Nanobody Substitutions at a Helical Surface of PriL

The nanobody covers a mostly helical surface of PriL, the DNA primase large subunit from Thermoplasma acidophilum, where charged side chains lie among hydrophobic ones. All structures and outcomes here are computed predictions, and none has been tested experimentally.

Target sequence: MILPDRKQILDRELIRRIADTTISGSGHSDGLSEYASIRKAAFAFVESAVLGDQAYSPIENAELAFIVWILAALDENIITARTIIKARDTVEKQLRLVEHYEDLEEFGSRLGIEISVFGEQIGKDHLYRIGVADFATYASRVTGSKYRLSNQIVREGYVYVDEDVMAKVLREAFVSFMFDTLDQIRKEDAIETIKSVLDDLEKIRESYRKAHNVRMIAGKGDASMFPPCMKEIIKNLESGVNVSHMGRLALASFLHKAGYSEDEIVPYFRNAPDFDENITRYQIKHISGEISGTEYTPPKCETMRSNHLCYMDDDPLCHREWMKHPLTYYEVKRRNRKIR

Starting nanobody: QLQLQESGPGLVKPSETLSLTCTVSGGSISSGGHYWGWIRQPPGKGLEWIGHIYHTGKTRYNPSLENRVTISVDTSKNQFSLKLSSVTAADTAVYYCARETYMGWFSSRGQGTLVTVSS

The predicted pose of the binder on its target:
Amino acid sequence: MILPDRKQILDRELIRRIADTTISGSGHSDGLSEYASIRKAAFAFVESAVLGDQAYSPIENAELAFIVWILAALDENIITARTIIKARDTVEKQLRLVEHYEDLEEFGSRLGIEISVFGEQIGKDHLYRIGVADFATYASRVTGSKYRLSNQIVREGYVYVDEDVMAKVLREAFVSFMFDTLDQIRKEDAIETIKSVLDDLEKIRESYRKAHNVRMIAGKGDASMFPPCMKEIIKNLESGVNVSHMGRLALASFLHKAGYSEDEIVPYFRNAPDFDENITRYQIKHISGEISGTEYTPPKCETMRSNHLCYMDDDPLCHREWMKHPLTYYEVKRRNRKIR
Amino acid sequence: QLQLQESGPGLVKPSETLSLTCTVSGGSISSGGHYWGWIRQPPGKGLEWIGHIYHTGKTRYNPSLENRVTISVDTSKNQFSLKLSSVTAADTAVYYCARETYMGWFSSRGQGTLVTVSS
Repeated sequence: MILPDRKQILDRELIRRIADTTISGSGHSDGLSEYASIRKAAFAFVESAVLGDQAYSPIENAELAFIVWILAALDENIITARTIIKARDTVEKQLRLVEHYEDLEEFGSRLGIEISVFGEQIGKDHLYRIGVADFATYASRVTGSKYRLSNQIVREGYVYVDEDVMAKVLREAFVSFMFDTLDQIRKEDAIETIKSVLDDLEKIRESYRKAHNVRMIAGKGDASMFPPCMKEIIKNLESGVNVSHMGRLALASFLHKAGYSEDEIVPYFRNAPDFDENITRYQIKHISGEISGTEYTPPKCETMRSNHLCYMDDDPLCHREWMKHPLTYYEVKRRNRKIR
Repeated sequence: QLQLQESGPGLVKPSETLSLTCTVSGGSISSGGHYWGWIRQPPGKGLEWIGHIYHTGKTRYNPSLENRVTISVDTSKNQFSLKLSSVTAADTAVYYCARETYMGWFSSRGQGTLVTVSS
């Protein structure tokens, strides 16, 4: 089980030893040291997160510590986010499997959260007690009415919760712990500390690019299958015509849902009169929804029409009664082209 | 539940400093795991990212603005602030404060406040 330990994670000498460990044949029966195994598992975890592998990947404190230094050295927002989410989901699964309540209380204590098991009374489903301030802080990050304070049993500054609510609160506190700990590591220090494995960092960047370059750049080929509404927005951006915020959101969210990466979407906006790459990248990250919560989808055809973004004219597919969404248009065009 | 509200002067003279405050309620700035950002929308243009701050004080700014921008946080008041120096008419916009996820998207935004730069 992961038991967060910020002092261990920030122990630069330990991290340097893990990074610098060589696989030695001098030991007769030893092909790998413990440190080499930790390093290998840490890189595998980050790579699996980059590739979008949702499988459970058990790691322990030493692997987590090295993962944090890999993330600090990479300094890539999307790799960091994907990795921390995979770690969050790993922790949530571990929390649901805990057999000894002392381990849950220790986990909470290391995150600075007051949590305790409430023993034998209030019915089986509400075995856990969390301080109201901590609940309010972290439960607010979880979507759903079940996690609202107004729907909880509250007594004398404590919220009494079931296993599901407990696990969700603790996983969100773990995310905060990860970002707070990562923030304390300067990129330059991370690069120096793990410099013996910088080639492995580049392999992670390569894996990310390869997994996301499978999609066509700048709408190559597949752009012919876009609905007329999206083609018109693209045409206007290319010619420097002002496109409304709604039109830009519609295109960016459409391209994202059609499988285009951030790097593939940005070029569509470069000819806009007010183009700024940093803002465009932040907007695409905001719209993409790759991490929980606030993912934008392109508007339905009805909304596109009400915002004067529909250019269906006499397009036969747009005039079908069942055609209600730009993504549906794209899917139909793609499938019909692939009929064999 | 989480609410963000911008406050500050709606009119600023050219060459002066634009100053806005975002008050956060229904959640704590100091809890970590999110960035606290400022964006703006000039008339007839798209959203422009200004910068963000982590609750520890660490900032990142839009390179086009970084020489004029200061973002600060006051965790005791659950507030964060924007200062944009040496403003011109080009800085006229609706200014929004926002919470950014660890992916950088705006999971919550304020209603926005119009700031006009005019003599």

Numbering runs sequentially along each chain and follows no antibody scheme. Each variant is compared with its parent, the best design so far.

1. What does glycine in place of His34 do in the binder's CDR1? It is predicted to weaken binding greatly. The histidine rests against target Arg141, whereas the glycine variant has no reliable placement on PriL. Removing the ring may cost both that contact and support for the loop.

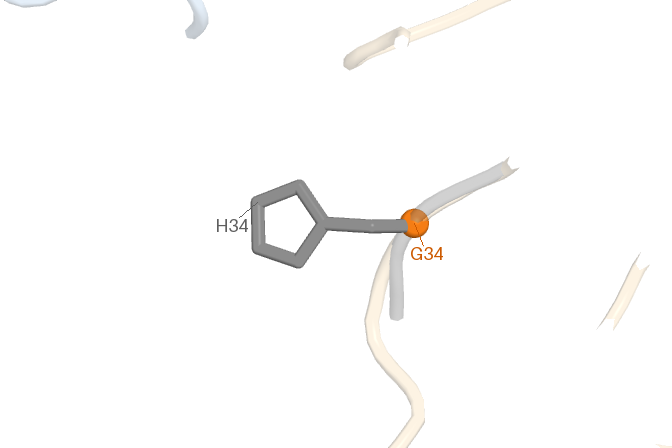
Glycine (orange) in place of His34 (gray), with the parent overlaid on the new pose and no target residue (blue in other close-ups) near enough to draw. Only one of the repeated predictions is pictured each time, with dashes for its possible hydrogen bonds; only those that persist from model to model count as bonds in the text.

2. How does tyrosine in place of Thr56 fare in CDR2? This variant is predicted to bind far worse. Threonine hydrogen-bonds to target Asp183, and with tyrosine the binder's position becomes uncertain. Both carry a hydroxyl, but tyrosine's may sit too far out to serve the same role.

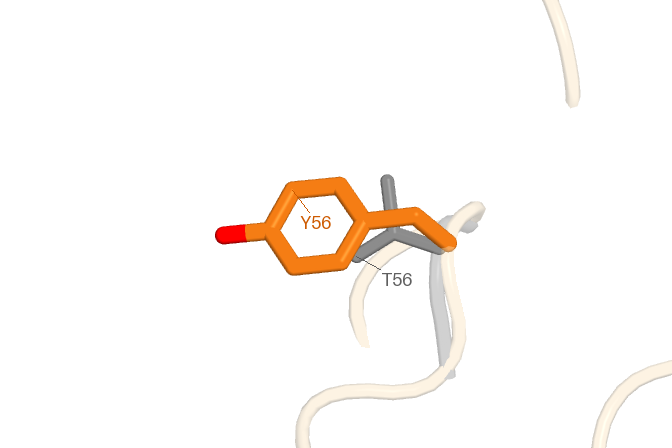
Tyrosine in place of Thr56, with the parent overlaid and no target residue close enough to show.

3. What follows from phenylalanine in place of Trp105 in CDR3? Predicted binding is probably weaker. Tryptophan only grazes target Ile287, while phenylalanine lies against His245, Leu249, His286, Ile287 and Tyr296. Binder Arg109 also gains contacts, but Arg60 loses its salt bridge to target Asp75 and Tyr102 leaves target Val175. Those losses may outweigh the gains.

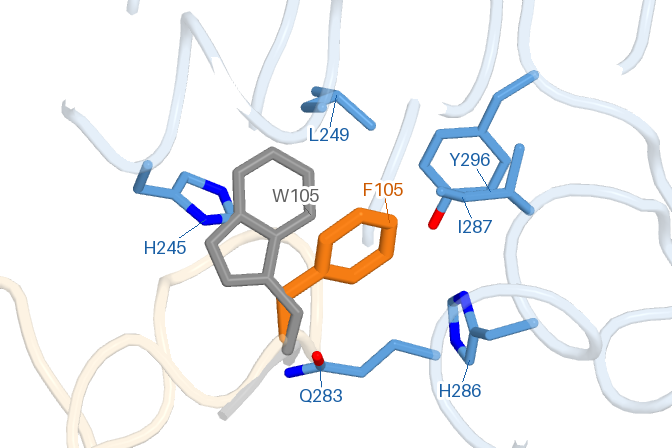
Phenylalanine in place of Trp105, with the parent overlaid, among target His245, Leu249, Gln283, His286, Ile287 and Tyr296.

4. What happens with tyrosine in place of His34 in CDR1? The variant is predicted to bind far better and becomes the parent. Both rings lean on target Arg141, so the contacts alone do not explain the difference. A larger aromatic face may suit arginine's flat, positively charged group better.

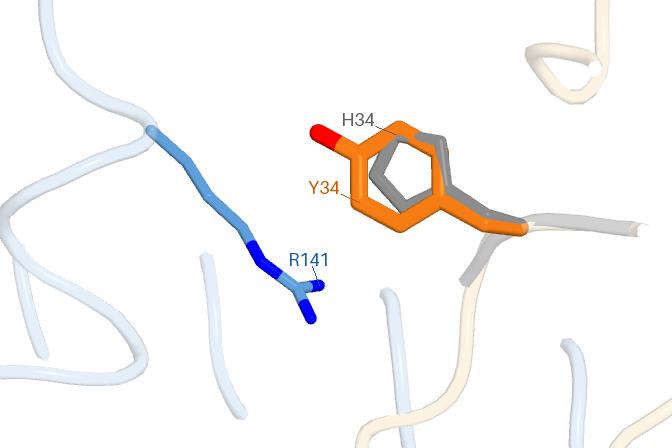
Tyrosine in place of His34 beside target Arg141, with the parent overlaid.

5. Does aspartate in place of Ser107 in CDR3 matter? It is predicted to strengthen binding and is carried forward. Serine just brushes target His245, and aspartate brushes both His245 and Asp274, while binder Trp105 loses its packing against target Ile287. These changes offer no clear reason for the gain.

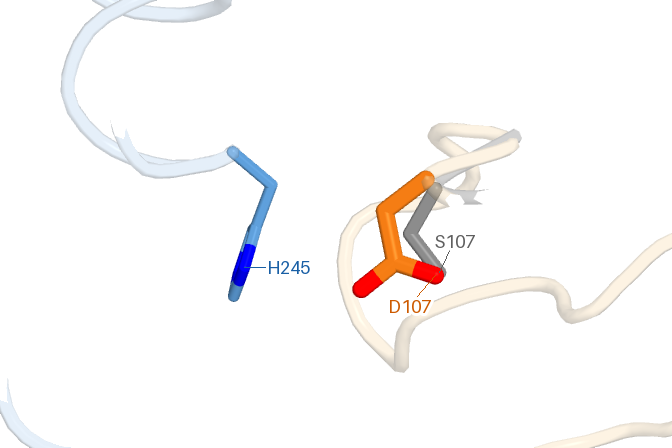
Aspartate in place of Ser107 near target His245.

6. What is the effect of isoleucine in place of Lys58 in CDR2? Much weaker binding is predicted. Lysine lies against target Asp183 and hydrogen-bonds to its backbone, but isoleucine keeps only the packing. Among other shifts, binder Arg109 loses a salt bridge to target Asp276. An uncharged side chain that cannot donate a hydrogen bond seems a poor partner for Asp183.

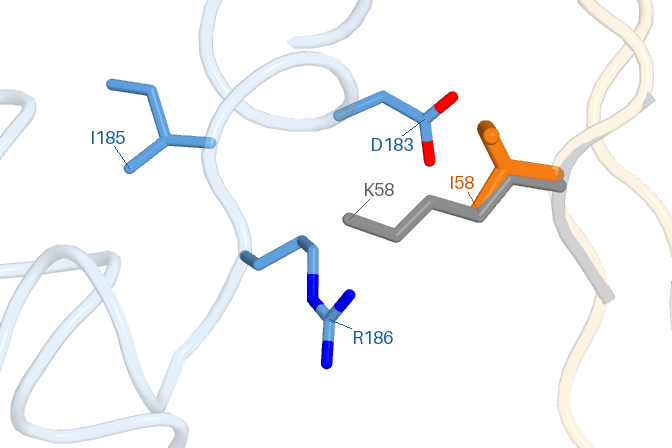
Isoleucine in place of Lys58, with target Asp183, Ile185 and Arg186.

7. How does CDR2 respond to asparagine in place of Thr56? The nanobody is predicted to bind far worse. The parent's hydrogen bond to target Asp183 gives way to a complex with no dependable pose. Asparagine, like tyrosine, can donate a hydrogen bond, which suggests that threonine's short, branched shape matters too.

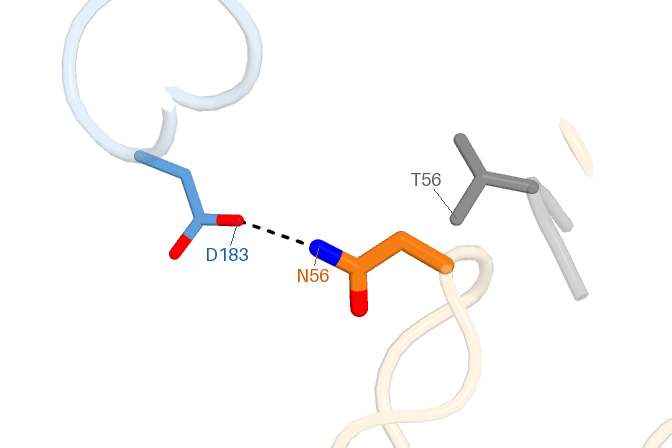
Asparagine in place of Thr56, with target Asp183.

8. What comes of tryptophan in place of Phe106 in CDR3? Predicted binding is about the same, and the parent stays. Either residue nestles against target Ile279, Tyr282 and Gln283 and hydrogen-bonds to Gln283 through its own backbone. Elsewhere in the binder, new packing by Met103 and Trp105 may offset the loss of Tyr34's contact with target Arg141.

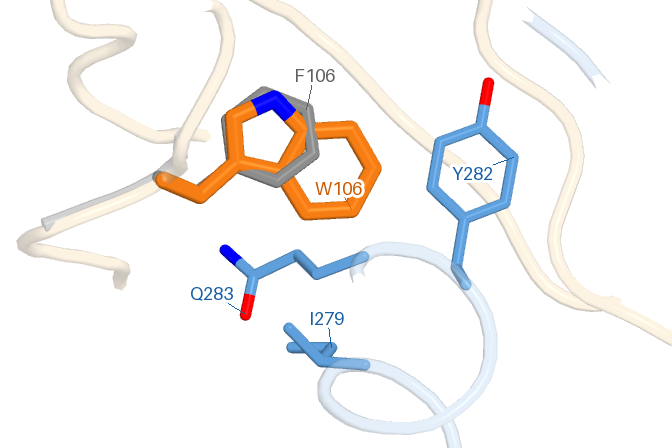
Tryptophan in place of Phe106, with target Ile279, Tyr282 and Gln283.

9. Where does tryptophan in place of Lys58 in CDR2 leave the design? It is predicted to bind much worse. The ring touches target Asp183 and Arg186, but lysine's hydrogen bond to the Asp183 backbone disappears. Other contacts rearrange, with binder Tyr54 leaving target Phe179. As with isoleucine, packing apparently cannot replace a charged donor.

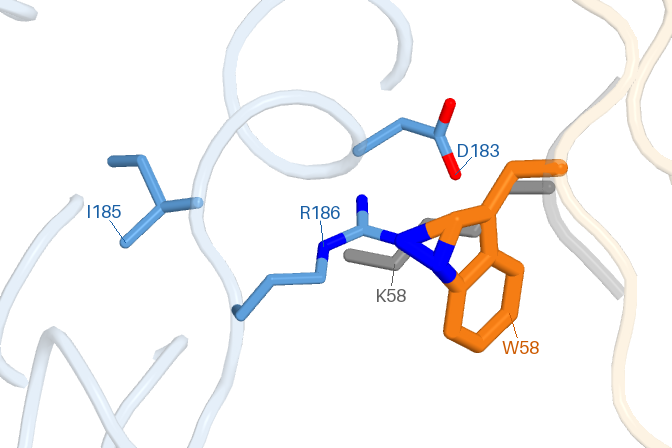
Tryptophan in place of Lys58, with target Asp183, Ile185 and Arg186.

10. What about arginine in place of Lys58 in CDR2? This substitution is predicted to strengthen binding, and the variant becomes the parent. Arginine keeps lysine's packing on target Asp183 and the hydrogen bond to its backbone, then adds a salt bridge to the same residue. That pairing plausibly outweighs the nearby positive charge of target Arg186. Binder Trp105 also regains target Ile287, and Arg109 hydrogen-bonds to the backbone of target Asp274.

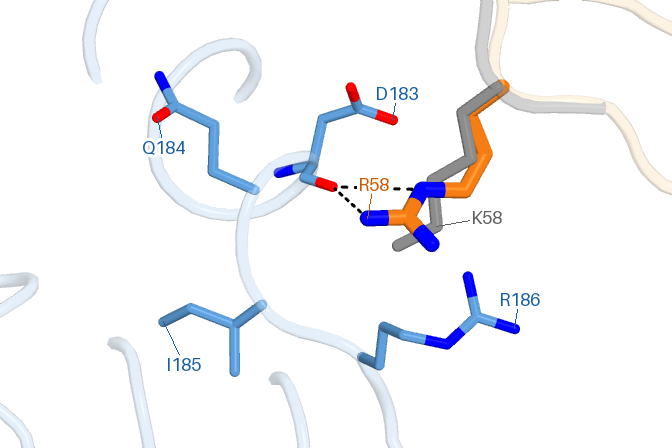
Arginine in place of Lys58, with target Asp183, Gln184, Ile185 and Arg186.

11. How does glutamine in place of His55 perform in CDR2? It is predicted to weaken binding sharply. Both residues hydrogen-bond to target Asp180, so that bond does not account for the result. The cause may be indirect: binder Ser31 gains backbone hydrogen bonds, but Gly32, Tyr34 and Leu47 lose contacts with target Ser176, Arg141 and Tyr282, respectively.

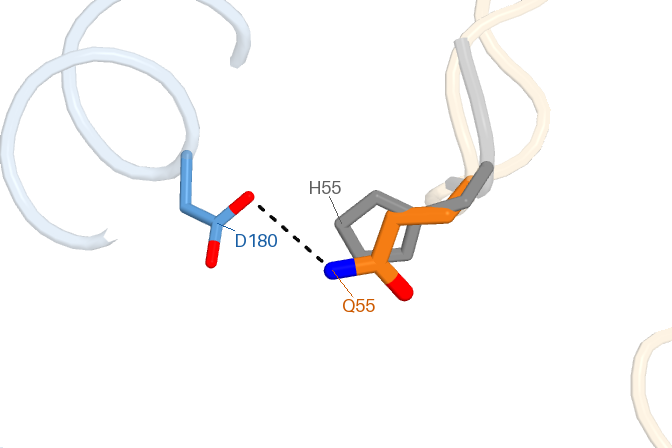
Glutamine in place of His55 beside target Asp180.

12. What does threonine in place of Gly104 do in CDR3? The variant is predicted to bind worse. Glycine hardly reaches target His286, whereas threonine meets Asn77 and His286 and hydrogen-bonds to His286 and Tyr296. However, binder Met103 loses its backbone hydrogen bond to target Tyr296, and Trp105 leaves target Leu249. The added side chain may displace its neighbors.

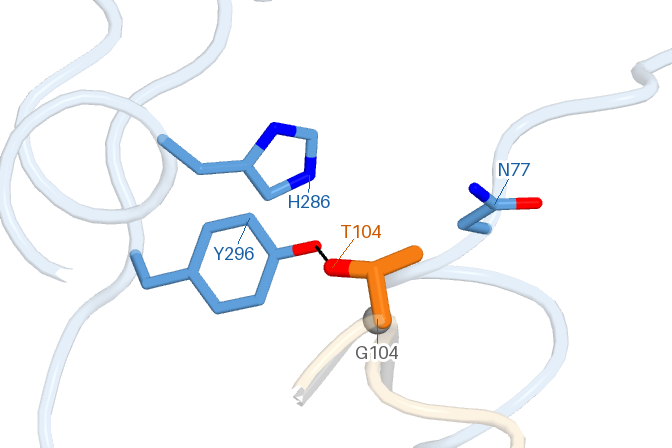
Threonine in place of Gly104, with target Asn77, His286 and Tyr296.

13. How does CDR1 respond to tyrosine in place of Gly33? Weaker binding is predicted. Glycine skims target Ser176 and Phe179, while tyrosine presses against Arg141, Val175 and His245. Binder Gly32 and Tyr34 lose their contacts with Arg141, as does Trp105 with His245, so the new ring seems to compete for partners already in use.

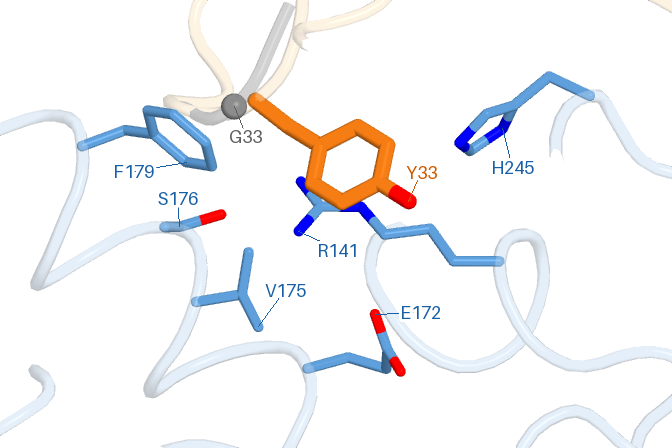
Tyrosine in place of Gly33, with target Arg141, Glu172, Val175, Ser176, Phe179 and His245.

14. What results from tyrosine in place of His55 in CDR2? It is predicted to weaken binding. Tyrosine preserves the hydrogen bond to target Asp180 and adds packing there. Farther away, binder Trp49 gains packing on target Tyr282, but Trp105 and Arg109 lose theirs on target Ile287 and Asp276. Together with the glutamine result, this suggests that histidine's shape helps seat the binder.

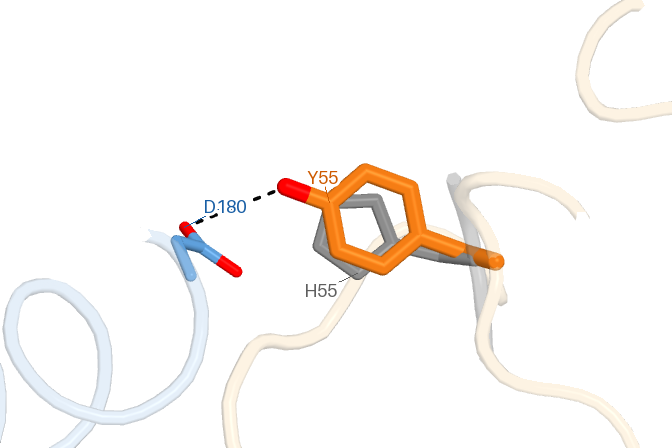
Tyrosine in place of His55 beside target Asp180.

The best design overall is variant 10, which carries Tyr34, Arg58 and Asp107 and is predicted to bind far better than the starting nanobody.

Final sequence: QLQLQESGPGLVKPSETLSLTCTVSGGSISSGGYYWGWIRQPPGKGLEWIGHIYHTGRTRYNPSLENRVTISVDTSKNQFSLKLSSVTAADTAVYYCARETYMGWFDSRGQGTLVTVSS

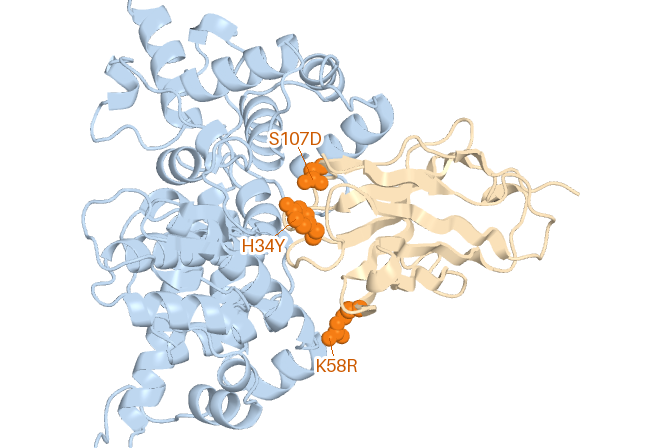
The whole final complex, with PriL in pale blue, the nanobody in pale orange and side chains that differ from the start as orange spheres.

Against this target, the predictions favor an aromatic ring at binder position 34 facing target Arg141, with tyrosine the best tried. At the target's acidic Asp180 and Asp183, they favor particular hydrogen-bond donors: histidine at 55, threonine at 56 and a long, positive side chain at 58, preferably arginine. Binder Tyr54 also contacts this patch. Aspartate is preferred to serine at 107, for unclear reasons.

Large hydrophobic side chains carry the modelled CDR3 interface. Tyr102 and Met103 cover the area around target Ala81, Trp105 lies against target Leu249 and Ile287, and either phenylalanine or tryptophan at 106 fits by target Ile279 and Tyr282. Framework residues Ile39, Gln41, Leu47 and Arg109 add contacts nearby, although no variant tests them.

The predictions argue against removing the ring at 34, putting a hydrophobic residue at 58, assuming donors at 55 or 56 are interchangeable, or enlarging Gly33 and Gly104, where new contacts come at the expense of existing ones.